Scientist: This site mixes exposed strand edges, greasy patches and charged side chains, so a binder has to satisfy backbone hydrogen bonds while matching both oily and polar surfaces. The target is a bacterial IrrE N-terminal-like domain-containing protein, and the minibinder has 63 residues.

Target: MRHGFKAQAERLSAEARLELGLDPAAPLDPSRYARHIGVVVLDFDDLEISAECKRRLLQTDSESWSGMTLKEGGVTAIIINPSHSRGRRSSTLMHELAHIILKHVPARVDVSTNGMLLLSDYSEDAEAEADWLAAAMLLPRDVLMRSRRRGETITNIAMAFGTSDQLCEWRIRMTGVDVQLKRAARR

Starting binder: MAKRKHFKYKIDDSEIYVSFYKKPDENDEDFKKYVQKFVDDVFDEAVISLIKEFRKIAKRKKK

In silico complex, binder last:
């Protein structure tokens, strides 16, 4: 991760809230932000597909895929696997939006295997940035500092911000929020 | 921890990137075989429908 990226992620999170007219501590809805920046979010229920295709996508193979991004005529559209939990859908959408916000370009990793399907993936550094930014957009560091200072539990924070407990716990650990609060209390 | 991997699928002027999960210990070749079979079995129908739905929305906005 490049120098200054973590600070940039916090600024982008605050700017997104400001642009939406939200309080700096308010939960951020990834779908609302997508629409704000001109990204179309498609409803899976609007797809005209066979019942068998739907069963495969939402039941049989539901754990294999997370979403699809379409780019055509300079417009980007995203559809998220609706069978996933609310927290997981939020993380997936925000992760893909993070690539768009950061202007990441997928690198070709392999040659075409069957003409139309290419492995086109982001570098490990780009994925780490997208993960970090997505988490910062959903759970700003200042929000976590205030919430944890007040003694709010991980479960209650995750519920209020529409994330999984696992993401919230990871975010608290990786930002050092609880460690900083302990050090401040001992001074 | 499972990592997101993206596969590009191109039809005419449309580019579709599909996110799949790859497990840390999963062999890259086995993963690619799985993705190819998944696309061959099911995903082409979903991709065609996605393009159709998107183009309906784009038409309405131009009018």
């Amino acid at each position: 991760m490049r120098h200054g990226f973590k600070a940039q992620a916090e600024r982008l999170s605050a700017e997104a809230r400001l642009e939406l007219g939200l309080d700096p501590a308010a939960p951020l809805d990834p779908s609302r932000y997508a629409r704000h920046i001109g990204v179309v979010v498609l409803d899976f229920d609007d797809l005209e597909i066979s019942a068998e295709c739907k069963r495969r996508l939402l039941q049989t193979d539901s754990e294999s895929w997370s979403g699809m991004t379409l780019k055509e005529g300079g417009v980007t559209a995203i559809i998220i696997n609706p069978s996933h939990s609310r927290g997981r859908r939020s993380s997936t959408l925000m992760h893909e939006l993070a690539h768009i916000i950061l202007k990441h370009v997928p690198a070709r990793v392999d040659v075409s295997t069957n003409g139309m399907l290419l492995l086109s993936d982001y570098s490990e550094d780009a994925e780490a940035e997208a993960d970090w930014l997505a988490a910062a957009m959903l759970l700003p560091r200042d929000v976590l500092m205030r919430s944890r200072r007040r003694g709010e539990t991980i479960t209650n924070i995750a519920m209020a911000f529409g994330t999984s407990d696992q993401l919230c716990e990871w975010r608290i650990r990786m930002t050092g929020v609880d460690v900083q609060l302990k050090r401040a209390a001992r001074r | 921890m499972a990592k997101r991997k993206h596969f590009k699928y191109k039809i005419d002027d449309s580019e579709i990137y599909v996110s799949f999960y790859k497990k840390p210990d999963e062999n890259d070749e086995d993963f690619k075989k799985y993705v190819q079979k998944f696309v061959d079995d099911v995903f082409d129908e979903a991709v065609i429908s996605l393009i159709k739905e998107f183009r309906k929305i784009a038409k309405r906005k131009k009018k």

Colleague: All structures here are computed, and every effect is a prediction about the interface, not a measurement. Each variant is compared with the baseline, the best design so far.

Scientist: Take F7Q. Phe7, on the binder's first strand, rests against target Leu117 and Leu119. Does predicted binding drop?

Colleague: Yes, it drops. Gln7 only grazes target Leu119 and Ser120, and neighboring binder His6 loses a backbone hydrogen bond to Ser120. A polar amide probably covers the leucines poorly.

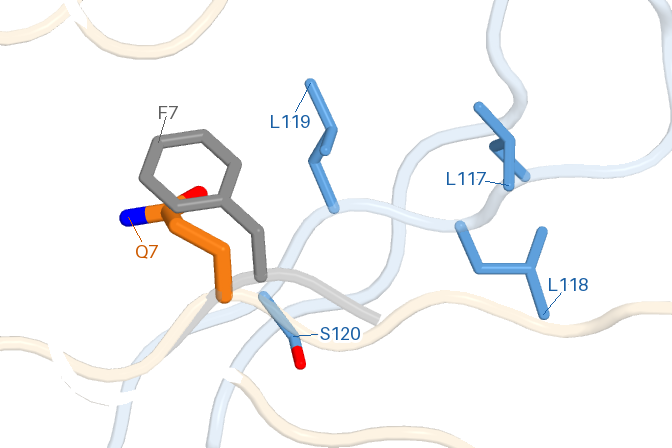
F7Q near target Leu117 and Leu119, with the old side chain gray, the new one orange and target residues blue. Throughout, dashed lines are the polar contacts of just the one model drawn; the text follows the consensus of the predictions, so the two can differ.

Scientist: What is expected of K5P+S14F? Lys5 forms a salt bridge with target Asp121, and Ser14, on the second strand, hydrogen-bonds to target Glu72.

Colleague: Binding is likely impaired. Pro5 hardly reaches Asp121, and Phe14 leans on Glu72 without a hydrogen bond. Either polar loss could be responsible.

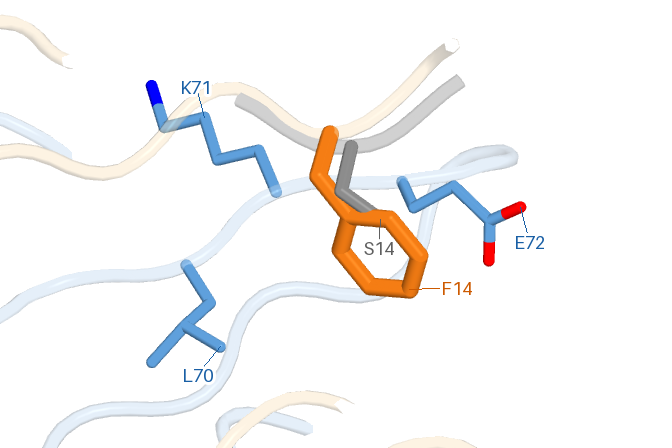
S14F beside target Leu70, Lys71 and Glu72.

Scientist: How would H6L shift binding? His6 hydrogen-bonds to target Glu96 and Asp121 and touches Tyr122.

Colleague: Predicted binding barely moves, so the baseline stays. Leu6 contacts target Pro106 and Tyr122, while binder Arg4 gains salt bridges to target Glu96 and Glu127, perhaps offsetting the lost hydrogen bonds.

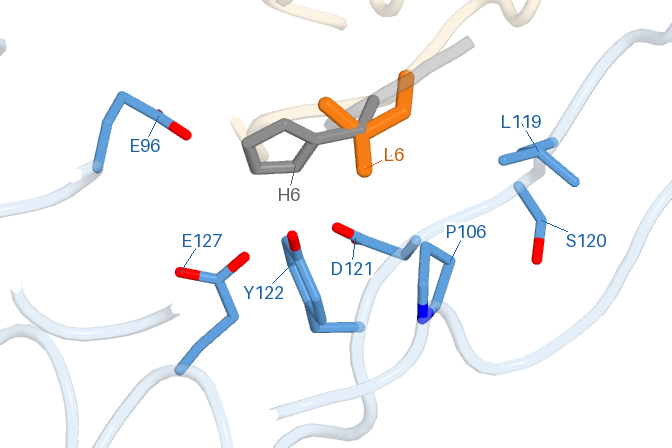
H6L among target Glu96, Pro106, Asp121 and Tyr122.

Scientist: Does L50A at least match the baseline? Helix residue Leu50 sits against target Leu42, Leu47, Met68, Leu70 and Ile79.

Colleague: It is predicted to surpass it and becomes the baseline. Ala50 only brushes that patch, but binder Ile16 and Val47 now reach target Met68, and binder Phe43 reaches target Trp65. The smaller side chain may let its neighbors settle closer.

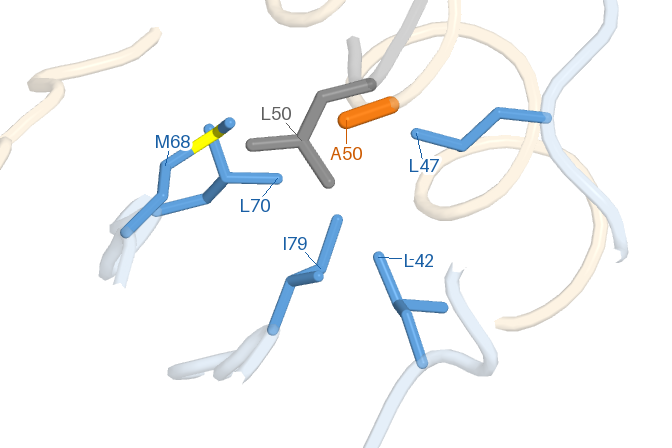
L50A facing target Leu42, Leu47, Met68, Leu70 and Ile79.

Scientist: Consider E15T. Glu15 pairs its backbone with target Lys71. Is binding expected to fall?

Colleague: No, it holds steady, and Glu15 stays. Thr15 makes the same backbone bond, which presumably matters more than the side chain.

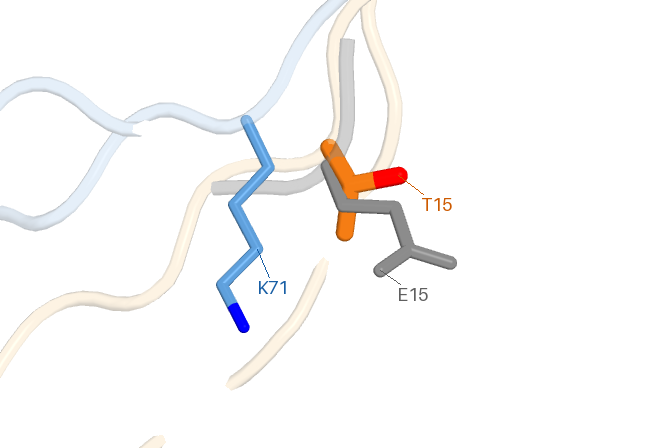
E15T beside target Lys71.

Scientist: What is the forecast for S19I+F38I? Ser19 pairs with the backbone of target Ser66 and Gly67. Helix residue Phe38 lies against target Leu57, Asp61 and Trp65.

Colleague: Binding is likely improved, and both mutations carry forward. Ile19 keeps the pairing and adds packing against target Gly67 and Glu96, while Ile38 retains only Asp61. Isoleucine's preference for strands may help at 19, but neither mutation is isolated.

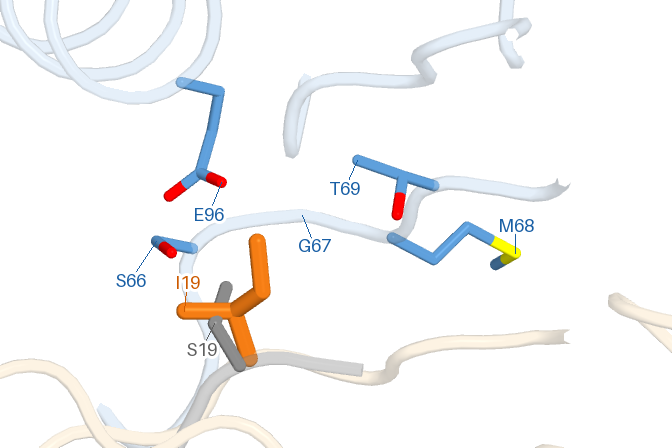
S19I near target Ser66, Gly67 and Glu96.

Scientist: How would binding respond to E15M+Y34M+V42L? Glu15 pairs with target Lys71. On the helix, Tyr34 hydrogen-bonds to target Asp61 and Ser64, and Val42 nestles against target Cys53, Arg56 and Leu57.

Colleague: It is predicted to weaken sharply. No reliable bound arrangement emerges, so contacts cannot explain it. Position 15 tolerates threonine, which tentatively points to the helix mutations.

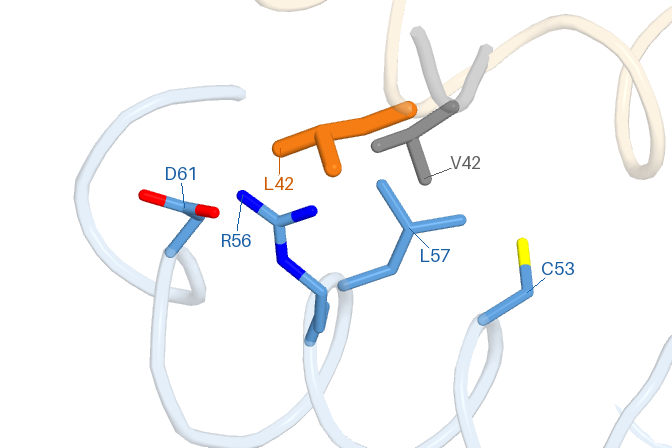
V42L with target Cys53, Arg56, Leu57 and Asp61.

Scientist: Does F7L keep pace with the baseline? It replaces the ring lying on target Leu117 and Leu119.

Colleague: No, the prediction falls far short. Leu7 only skims them, and binder His6 loses its hydrogen bonds to target Asp121. With glutamine also worse, the position seems to need the ring's reach as well as its hydrophobicity.

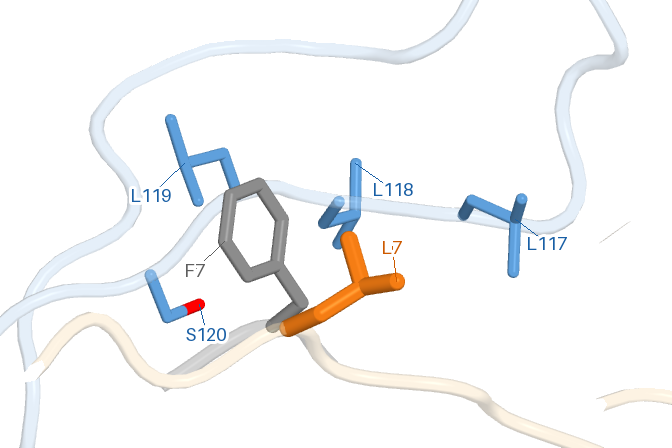
F7L beside target Leu117, Leu118, Leu119 and Ser120.

Scientist: Try K61I. Lys61, near the helix end, has no consistent target contact. Does modelled binding decline?

Colleague: No, it is about level, and the baseline is unchanged. Ile61 just grazes target Val40, probably too lightly to matter.

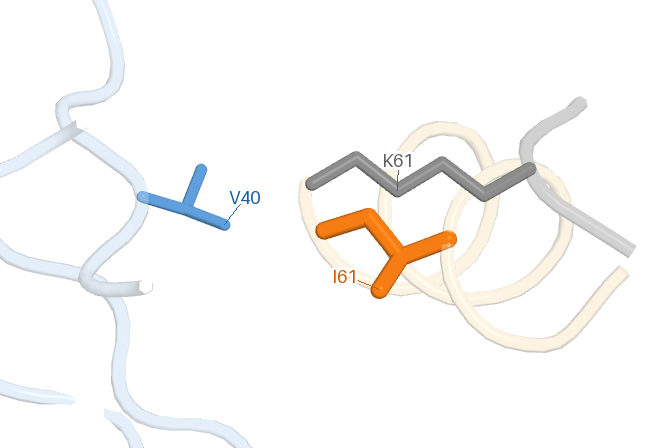
K61I near target Val40.

Scientist: What is expected of S14R, which replaces the serine hydrogen-bonded to target Glu72?

Colleague: Binding is likely impaired, even though Arg14 forms a salt bridge with Glu72. Binder Lys8 loses contact with target Ser120. Both variants with a larger residue at 14 fare worse, so small size may suit it, although the contacts don't show why.

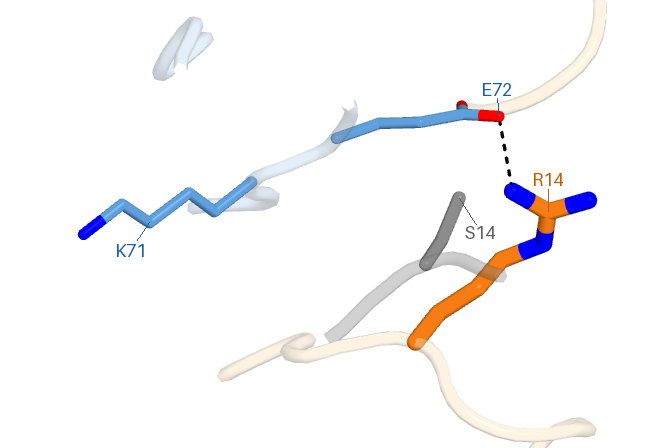
S14R beside target Lys71 and Glu72.

Scientist: How would Y17S+E29K+E45W change things? Tyr17 pairs with target Thr69 and touches Lys71 and Pro106. On the helix, Glu29 grazes target Thr113, while Glu45 hydrogen-bonds to target Ser50 and contacts Ile49 and Cys53.

Colleague: Predicted binding weakens. Ser17 keeps only the backbone pairing, Lys29 has no lasting contact, and Trp45 retains just Cys53. Lost ring packing and lost bonds to Ser50 are both plausible causes.

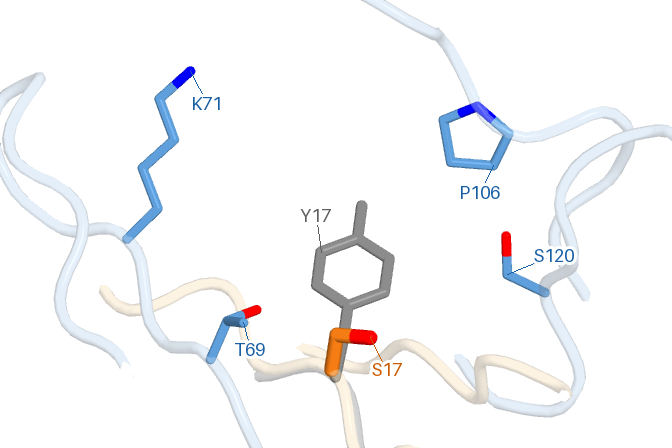
Y17S near target Thr69, Lys71 and Pro106.

Scientist: Is K5Q at least as good as the baseline? It neutralizes the lysine paired with target Asp121.

Colleague: No, it is predicted to be far worse. Gln5 touches Asp121 without a salt bridge, and binder His6 loses its bonds to that aspartate. The positive charge probably anchors this end of the strand.

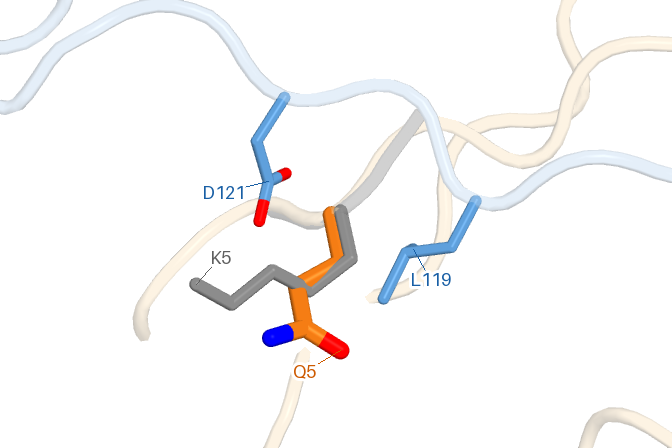
K5Q beside target Leu119 and Asp121.

Scientist: Judge R4H+I16K+A50V. Arg4 hydrogen-bonds to target Thr92 and rests on His95. Ile16 brushes target Thr69 and Leu70, and Ala50 now sits against Leu70. Does predicted binding drop?

Colleague: Yes, steeply, and the complex is too uncertain to read contacts from. A shortened residue 4, a charge near Leu70 or renewed bulk at 50 could each contribute.

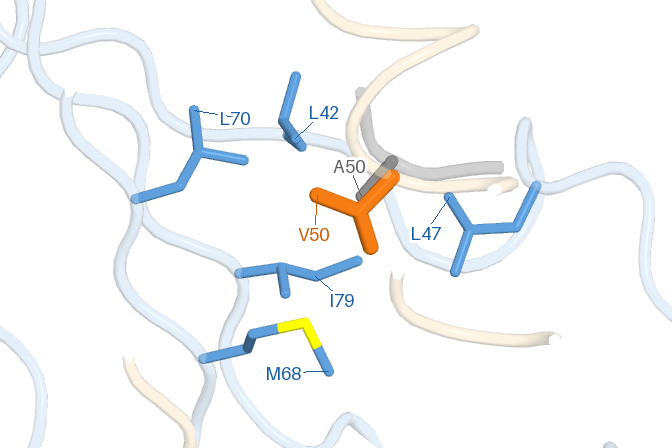
A50V with target Leu42, Leu47, Met68, Leu70 and Ile79.

Scientist: What is the outlook for K5I+F20W+S49L? Lys5 pairs with target Asp121, and Phe20 lies on target Ser64 and Trp65. Helix residue Ser49 touches target Leu47 and hydrogen-bonds to Glu48's backbone.

Colleague: Binding is likely much impaired. Ile5 loses the salt bridge, Trp20 keeps the same partners, and Leu49 trades its hydrogen bond for packing along target Leu47 to Ile49. Given K5Q, the lost charge could suffice, though the others may contribute.

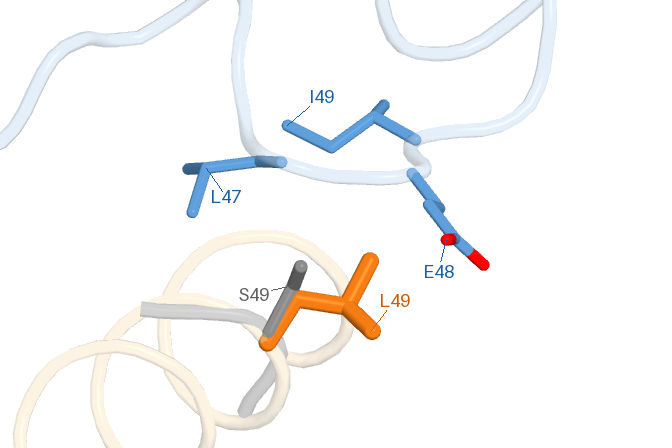
S49L beside target Leu47, Glu48 and Ile49.

Scientist: How would binding shift with R4D+E29A+V42I? Arg4 contacts target Thr92 and His95, Glu29 skims target Thr113, and Val42 meets target Cys53, Arg56 and Leu57.

Colleague: It is expected to weaken greatly. Asp4 hydrogen-bonds to target Ser66 instead, Ala29 makes no stable contact, and Ile42 keeps valine's partners. Binder Phe7 also loses target Leu117. A negative charge near the target's acidic residues is my suspect, but it isn't isolated.

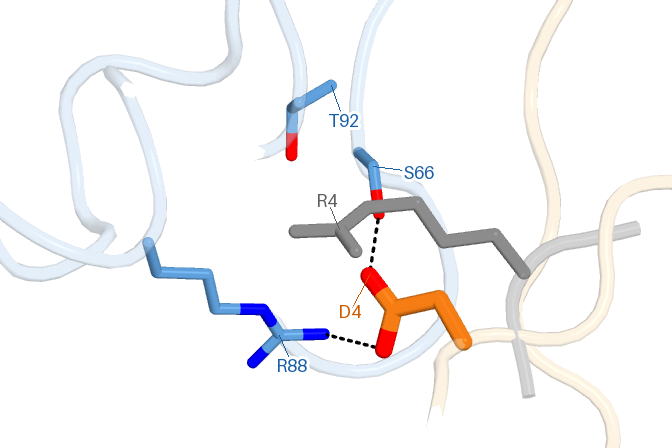
R4D near target Ser66, Arg88 and Thr92, with the old binder laid onto the new pose.

Scientist: Does F20L+Y34I measure up to the baseline? Phe20 covers target Ser64 and Trp65, and Tyr34 hydrogen-bonds to target Asp61 and Ser64.

Colleague: No, predicted binding is far lower. Leu20 keeps only Trp65, and Ile34 has no persistent contact. Both variants lacking Tyr34 fare badly, which suggests its hydroxyl matters, though both carry other mutations.

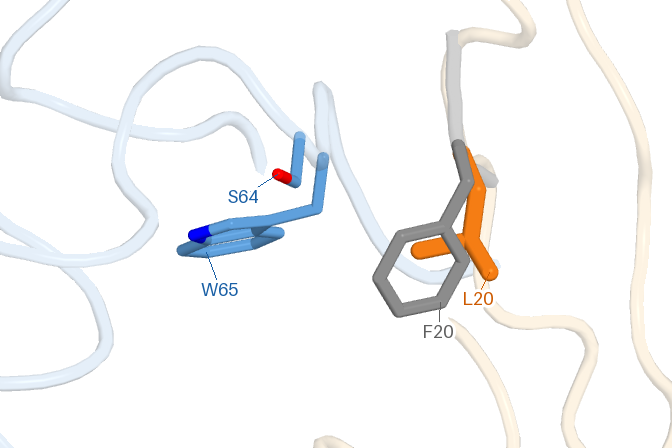
F20L beside target Ser64 and Trp65.

Scientist: Consider H6Y+Y21L+E53V. His6 hydrogen-bonds to target Glu96 and Asp121. Tyr21 pairs with target Ser64 and touches Trp65, Ser66 and Arg88. Helix residue Glu53 sits near target Asp46. Does predicted binding fall?

Colleague: No, it climbs, and all three carry forward. Tyr6 bonds to Glu96 and packs against target Ser120 and Tyr122. Leu21 keeps the pairing but gives up Arg88. Val53 contacts Asp46 and target Leu47, removing a like-charge encounter. Binder Arg4 gains salt bridges to target Glu127 and Asp131. Relieved repulsion may help, but the credit cannot be divided.

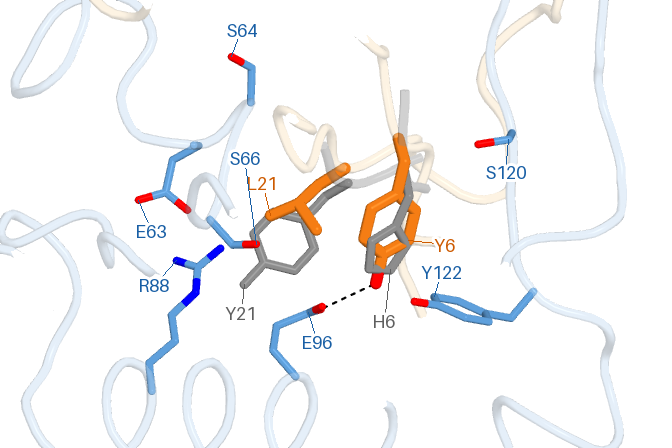
H6Y and Y21L among target Ser64, Ser66, Arg88, Glu96, Ser120 and Tyr122.

Scientist: Which design is best overall?

Colleague: That one, carrying H6Y+S19I+Y21L+F38I+L50A+E53V. Its modelled interface is confident, and it is predicted to bind far better than the start.

Final binder: MAKRKYFKYKIDDSEIYVIFLKKPDENDEDFKKYVQKIVDDVFDEAVISAIKVFRKIAKRKKK

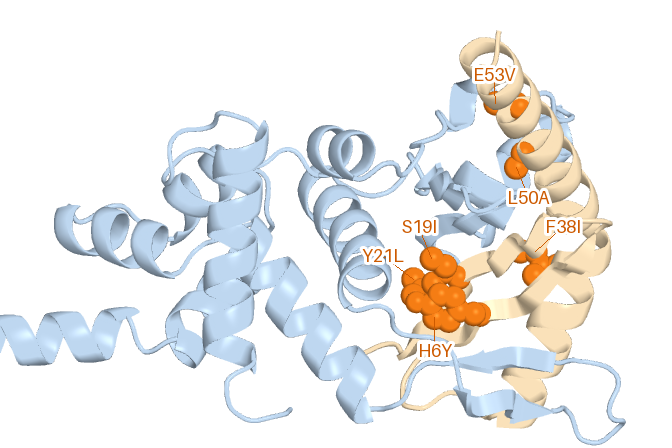
The final complex, with the target pale blue, the binder pale orange and side chains that differ from the start as orange spheres.

Scientist: So what does this target want from a binder?

Colleague: The predictions favor two strands paired with the target's backbone, at Ser120 and along Ser64 to Lys71. The clearest side-chain preferences are binder Lys5 against target Asp121, Phe7 over the target's Leu117 and Leu119, small Ser14 beside target Glu72, and alanine over leucine at binder position 50. Binder positions 6, 15 and 61 tolerate some change.

Combined mutations give weaker support for the binder keeping Arg4 near the target's acids, aromatic rings at 17 and 20, and hydrogen bonding through Tyr34 and Glu45, with aliphatic residues at 19, 21, 38 and 53. The predictions argue against neutralizing position 5, shrinking 7, enlarging 14 or 50 and, more tentatively, placing acids at 4 or 53.